# Side-chain replacements in a minibinder against a Streptomyces SCP-2 family protein

The target was an SCP-2 sterol transfer family protein from Streptomyces, or possibly one domain of it. Its site consisted mostly of strands and loops, with a tryptophan, a patch of nonpolar residues and a mix of acidic and basic side chains.

Target sequence: MVPSAKSFFEEVRAVYAETAAALELSGPVETTHVLPVSAYKRGALAYRVSLDFREGAVECDVSFTTDSLTFTVDIEPLAIAAGVVEKRGGISYSARNLKQMRKSLLGQAGYVQRVHPLLTDATTIEDLMRRAGAREWHGHRSTPEQ

Starting minibinder, 85 residues: GIDYEEFVANPPPGLDEFEFRKLLRLAKDLAKGYDLSVEELEFGARGAQALFEKYKDNPEAAKYAAQFRELAEIFRKRAAEKAAQ

At the start, the binder's first helix, the following loop and the beginning of its second helix gathered around target W137. The second helix also ran past the target's charged residues, and the third reached target V34, F53 and R54.

All structures and outcomes here were computed predictions, and none was checked by experiment. Each design made one replacement in the binder and was compared with the baseline, meaning the best design up to that point.

## Design 1: E17→D

The modeled complex suggested that E17→D loosened binding greatly, so the baseline stood. Binder E17, early in the second helix, had hydrogen-bonded to target T72 and rested against target W137. With aspartate, the binder could not be placed reliably. Aspartate keeps the charge but is one methylene shorter, so reach may have mattered here.

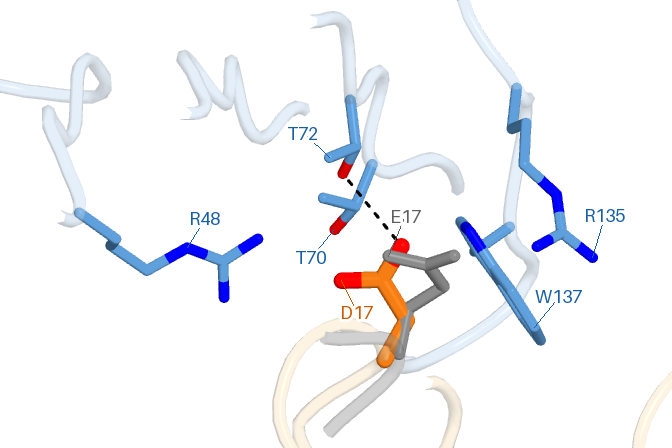
Binder E17→D, with the old side chain in gray, the new one in orange and target R48, T70, T72, R135 and W137 in blue. The close-ups each come from a single predicted structure, whose polar contacts are dashed; the description keeps to bonds found in a majority of the models.

## Design 2: F43→M

F43→M probably impaired binding severely, going by the prediction, and was dropped. In the third helix, binder F43 had lain against target V34 and F53. The methionine design had no dependable binding arrangement. Methionine is also nonpolar, though more flexible, which suggested that hydrophobic character alone was not enough at this position.

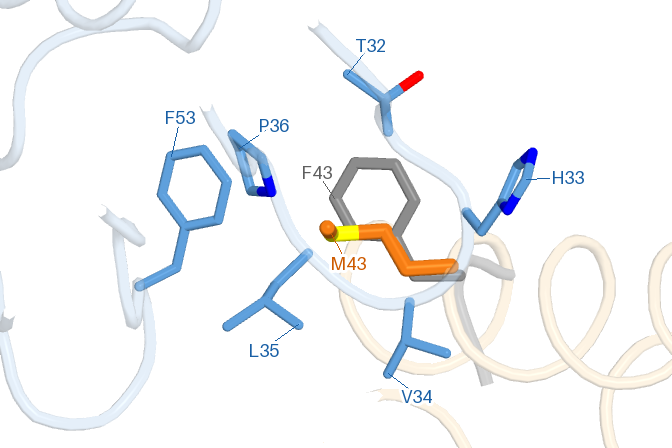
Binder F43→M beside target T32, H33, V34, L35, P36 and F53.

## Design 3: D29→Y

Grafting D29→Y onto the baseline loosened its predicted grip on the target, and aspartate stayed. Binder D29, in the second helix, had touched target R54 and formed a salt bridge with it. The tyrosine design's position on the target was uncertain. An aromatic ring can stack on arginine, but it cannot supply the negative charge that was probably useful here.

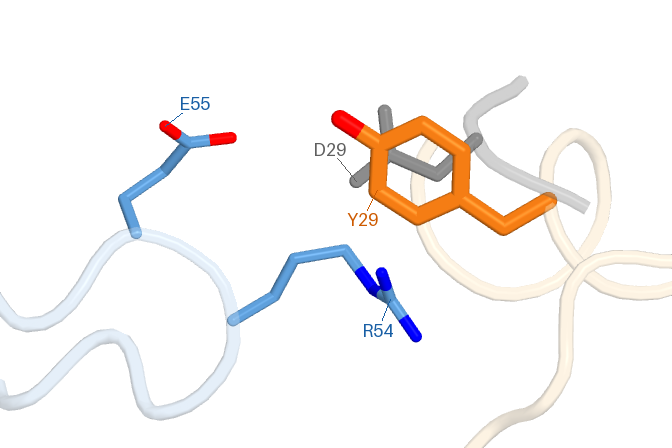
Binder D29→Y with target R54 and E55.

## Design 4: R21→E

Due to R21→E, the modeled interaction was badly undermined, and the baseline was retained. Binder R21, in the second helix, had formed a salt bridge with target D61 while lying against target R135 despite their shared positive charge. Glutamate gave no trustworthy complex. Reversing the charge might have suited target R135, but it plausibly turned the attraction to target D61 into repulsion.

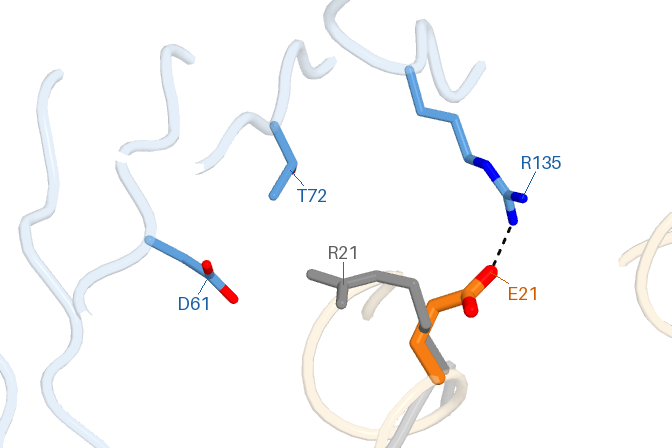
Binder R21→E near target D61, T72 and R135.

## Design 5: R46→Q

Computed ranking against the target placed R46→Q above the baseline, and it was carried forward. Binder R46, in the third helix, had only grazed target T32 and H33. Glutamine hydrogen-bonded to that threonine and settled against the histidine. Elsewhere, binder F43 gained contact with target A5, while binder L36 lost contact with target R54.

The shorter, neutral side chain seemed a better match for this target loop, perhaps because an amide can donate or accept a hydrogen bond without needing as much room as arginine.

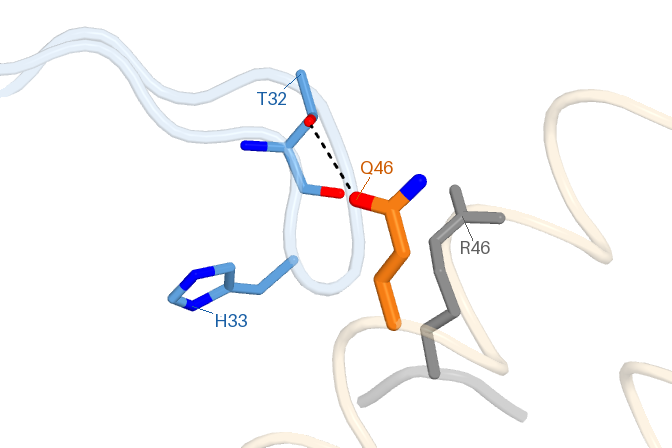
Binder R46→Q next to target T32 and H33.

## Design 6: G44→N

The predicted binding verdict on G44→N was much worse, so glycine stayed. Binder G44, in the third helix, had made only glancing contact with target H33 and V34. The asparagine design could not be positioned with confidence. Having no side chain, glycine may have let the helix approach the target loop more closely than asparagine allowed.

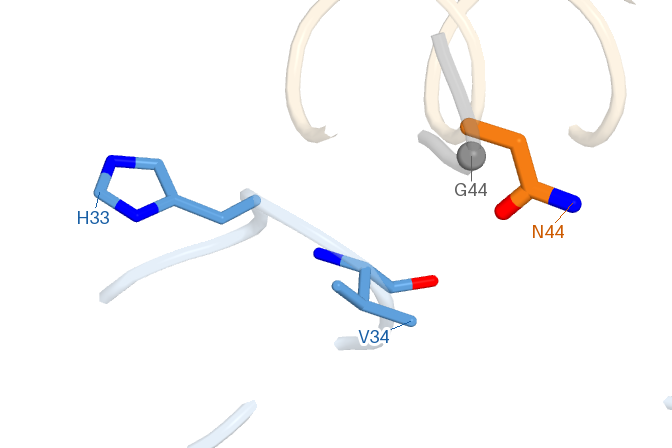
Binder G44→N laid onto the earlier design's pose, with target H33 and V34.

## Design 7: F18→L

The modeled complex pointed to far looser binding with F18→L, which was not kept. Binder F18, in the second helix, had spanned target strand residues V37, R48 and D61. Leucine still met the valine and arginine but no longer reached the aspartate. Binder F7 also lost contact with target W137, as did binder F43 with target A5.

New salt bridges joined binder E17 to target R135 and binder K22 to target D52, although that glutamate also came near the like charge of target D61. These pairs apparently could not make up for losing a broad ring that lay across the strands.

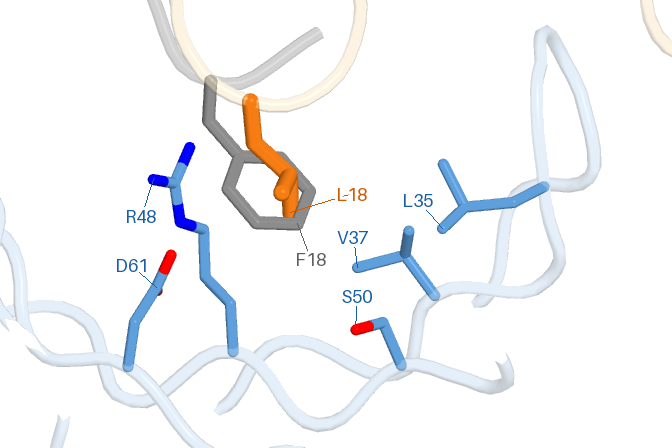
Binder F18→L among target L35, V37, R48, S50 and D61.

## Design 8: E17→Q

E17→Q was expected to impair binding sharply and was discarded. In this baseline, binder E17 had leaned on target W137, without its earlier hydrogen bond to target T72. Glutamine left the binding arrangement unresolved.

Aspartate had preserved the charge and glutamine preserved the length, so the position may have needed both. The contact with the tryptophan did not by itself explain a need for charge.

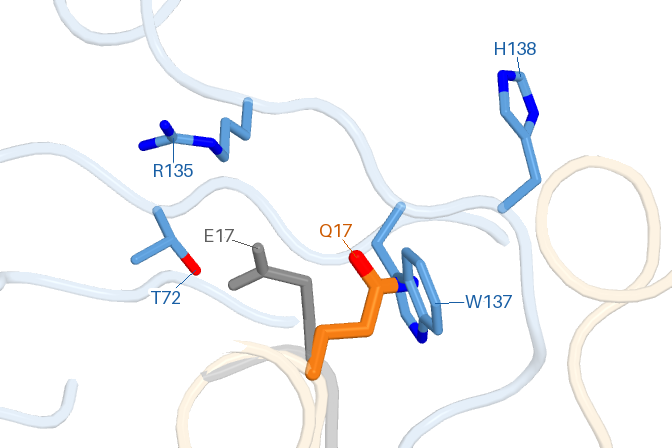
Binder E17→Q superimposed on the earlier design's pose, with target T72, R135, W137 and H138.

## Design 9: F43→N

Grafting F43→N onto the baseline improved its modeled grip, and it joined R46→Q in the new baseline. Binder F43 had by then been touching target A5, T32, V34, P36 and F53. Asparagine kept only the contacts with target T32 and V34, but its backbone now hydrogen-bonded to the backbone of that valine. A backbone hydrogen bond between binder G47 and target H33 disappeared.

The smaller residue may have let the two main chains meet more favorably, which the longer methionine might not have allowed. The new bond did not involve the side-chain amide, so any effect of asparagine on it was indirect.

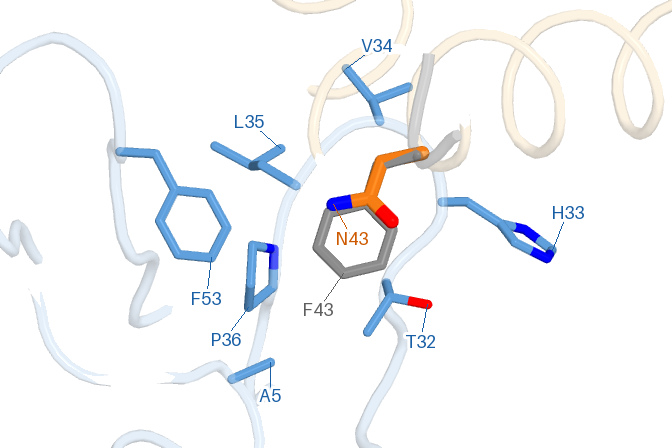
Binder F43→N with target A5, T32, H33, V34, L35, P36 and F53.

## Design 10: P11→L

With P11→L, the predicted interaction was heavily undermined, and proline remained. Binder P11, in the loop after the first helix, had nestled against target W137, H138 and G139. No reliable placement emerged with leucine. Proline restricts the backbone, so it probably helped shape the loop as well as supplying a contact surface.

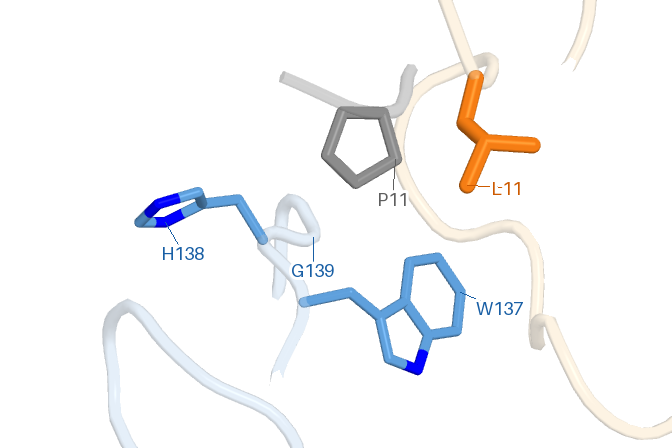
Binder P11→L alongside target W137, H138 and G139.

## Design 11: F20→R

In predicted binding, F20→R ranked far below the baseline and was set aside. Binder F20, in the second helix, had pressed against target W137. The arginine design gave no convincing complex. Putting a flexible, charged side chain in place of the ring likely disturbed the largely nonpolar cluster around the tryptophan.

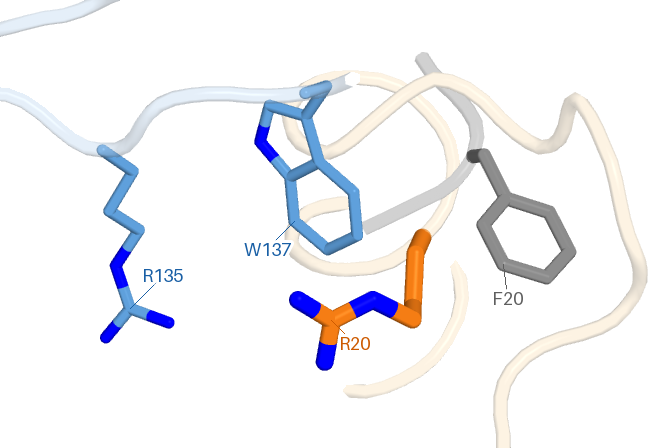
Binder F20→R near target R135 and W137.

## Design 12: V8→M

The computed verdict on V8→M was that binding worsened, leaving the baseline in place. Binder V8, in the first helix, had shared a main-chain hydrogen bond with target H138. Methionine lost that bond and touched target W137 instead, while binder Y4 and F7 came off the tryptophan. Binder P11 also lost target G139, though binder Y34 gained a hydrogen bond to target R54. The longer side chain seemed to win its own contact at its neighbors' expense.

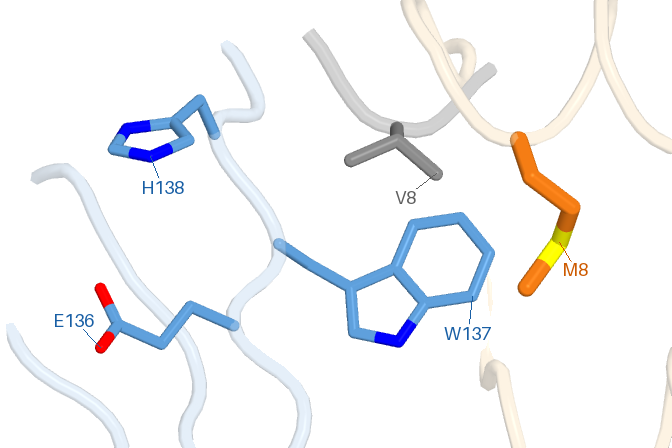
Binder V8→M beside target E136, W137 and H138.

## Design 13: R25→K

The modeled complex suggested that R25→K tightened binding, and it entered the baseline alongside R46→Q and F43→N. At this second-helix position, arginine and lysine both formed salt bridges with target D52 and E55, and both sat near the positive charge of target R54. Binder L36 regained its contact with that target arginine.

Lysine's compact charged group may have fit more easily there, but its own partners were unchanged and did not explain the gain.

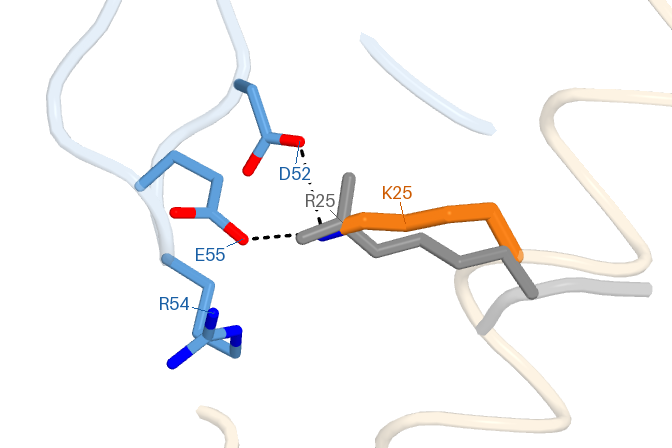
Binder R25→K with target D52, R54 and E55.

## Design 14: F52→Y

F52→Y probably made no real difference to predicted binding and was not adopted. Neither phenylalanine nor tyrosine at this third-helix position had consistent contact with the target. The added hydroxyl presumably lay too far from the interface to matter.

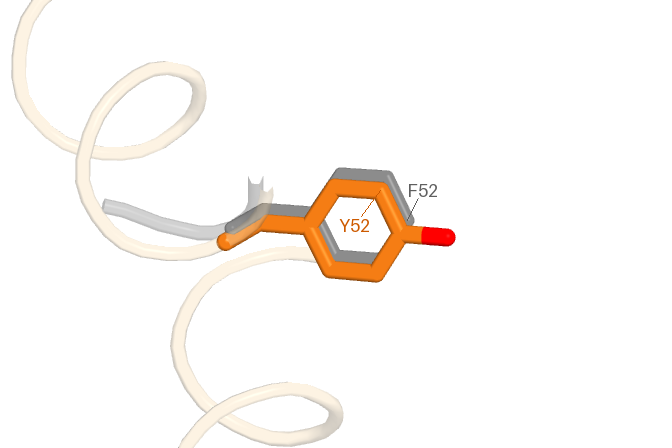
Binder F52→Y, with no target residue close enough to be drawn.

## Design 15: L15→V

Adding L15→V to the baseline greatly loosened its computed grip, so leucine was kept. Binder L15, in the loop before the second helix, had rested on target W137. Valine kept that contact and added a hydrogen bond from its backbone to the tryptophan, but the main-chain bond between binder V8 and target H138 was lost.

The shorter, beta-branched residue may have shifted the loop, although these contact changes did not fully account for so large a drop.

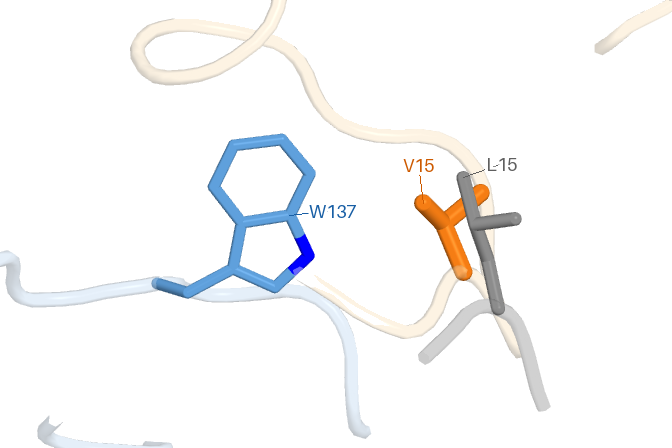
Binder L15→V next to target W137.

## Design 16: R21→E

Due to R21→E, this time in the updated baseline, the predicted interaction was again severely undermined, and arginine stayed. Binder R21 had still been paired with target D61. Glutamate instead formed a salt bridge with target R135 and touched both it and target W137.

Binder K22 picked up a salt bridge with target D61, binder E17 met target T70, and binder Q46 hydrogen-bonded to the backbone of target T32. However, binder F7 lost target W137, binder P11 lost target G139, and binder N43 lost its backbone bond to target V34. A locally attractive charge pair apparently came at the price of contacts across the interface.

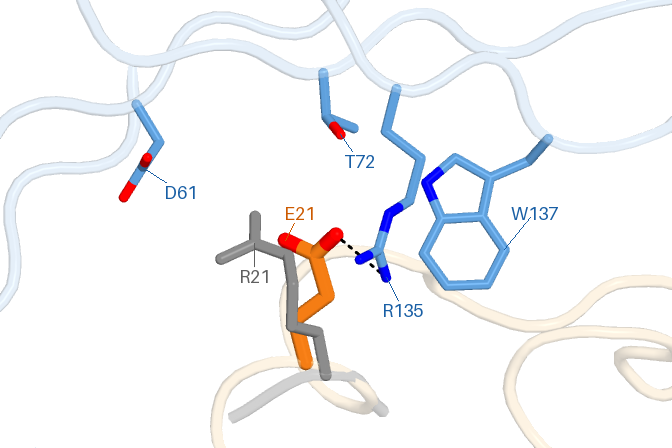
Binder R21→E among target D61, T72, R135 and W137.

## The final design

The best design overall carried R25→K, F43→N and R46→Q. It was predicted to bind far better than the start, and its interface was modeled with confidence.

Final sequence: GIDYEEFVANPPPGLDEFEFRKLLKLAKDLAKGYDLSVEELENGAQGAQALFEKYKDNPEAAKYAAQFRELAEIFRKRAAEKAAQ

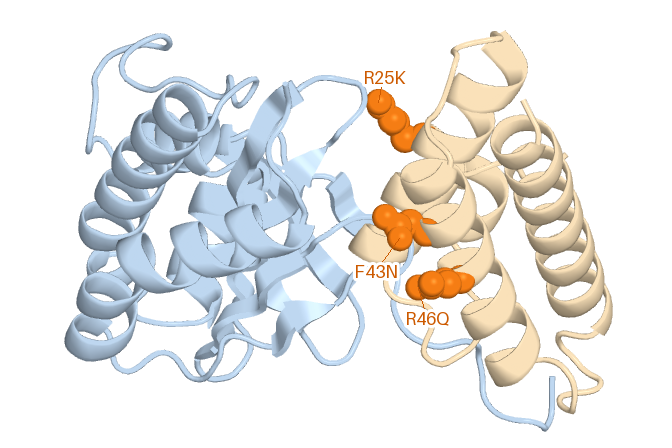
The whole final complex, with the target in pale blue, the binder in pale orange and the side chains that differ from the start as orange spheres.

## What this target wants from a binder

The predictions favored a close-fitting, mostly nonpolar cradle around target W137, built from binder Y4, F7, V8, P11, L15, E17 and F20, with a backbone hydrogen bond to target H138. They preferred glutamate at binder position 17 to either near relative, and phenylalanine to leucine at position 18, over target V37, R48 and D61.

Along the charged surface, they favored positive binder residues facing target acids: R21 with target D61, K22 with target E59, and K25 with target D52 and E55. Binder D16 and D29 paired with target R48 and R54, respectively. Binder D16 and K22 were never varied, so their importance was inferred from contacts alone.

Near the target's T32 to V34 loop, the predictions favored asparagine at binder position 43, glycine at 44 and glutamine at 46, although that glutamine was no longer a steady contact in the final complex.

The changes to avoid, on this computed evidence, were reversing the charge at binder position 21, swapping the acid at 29 for a ring, adding bulk at 44, and altering size or charge around target W137, where even conservative replacements were costly.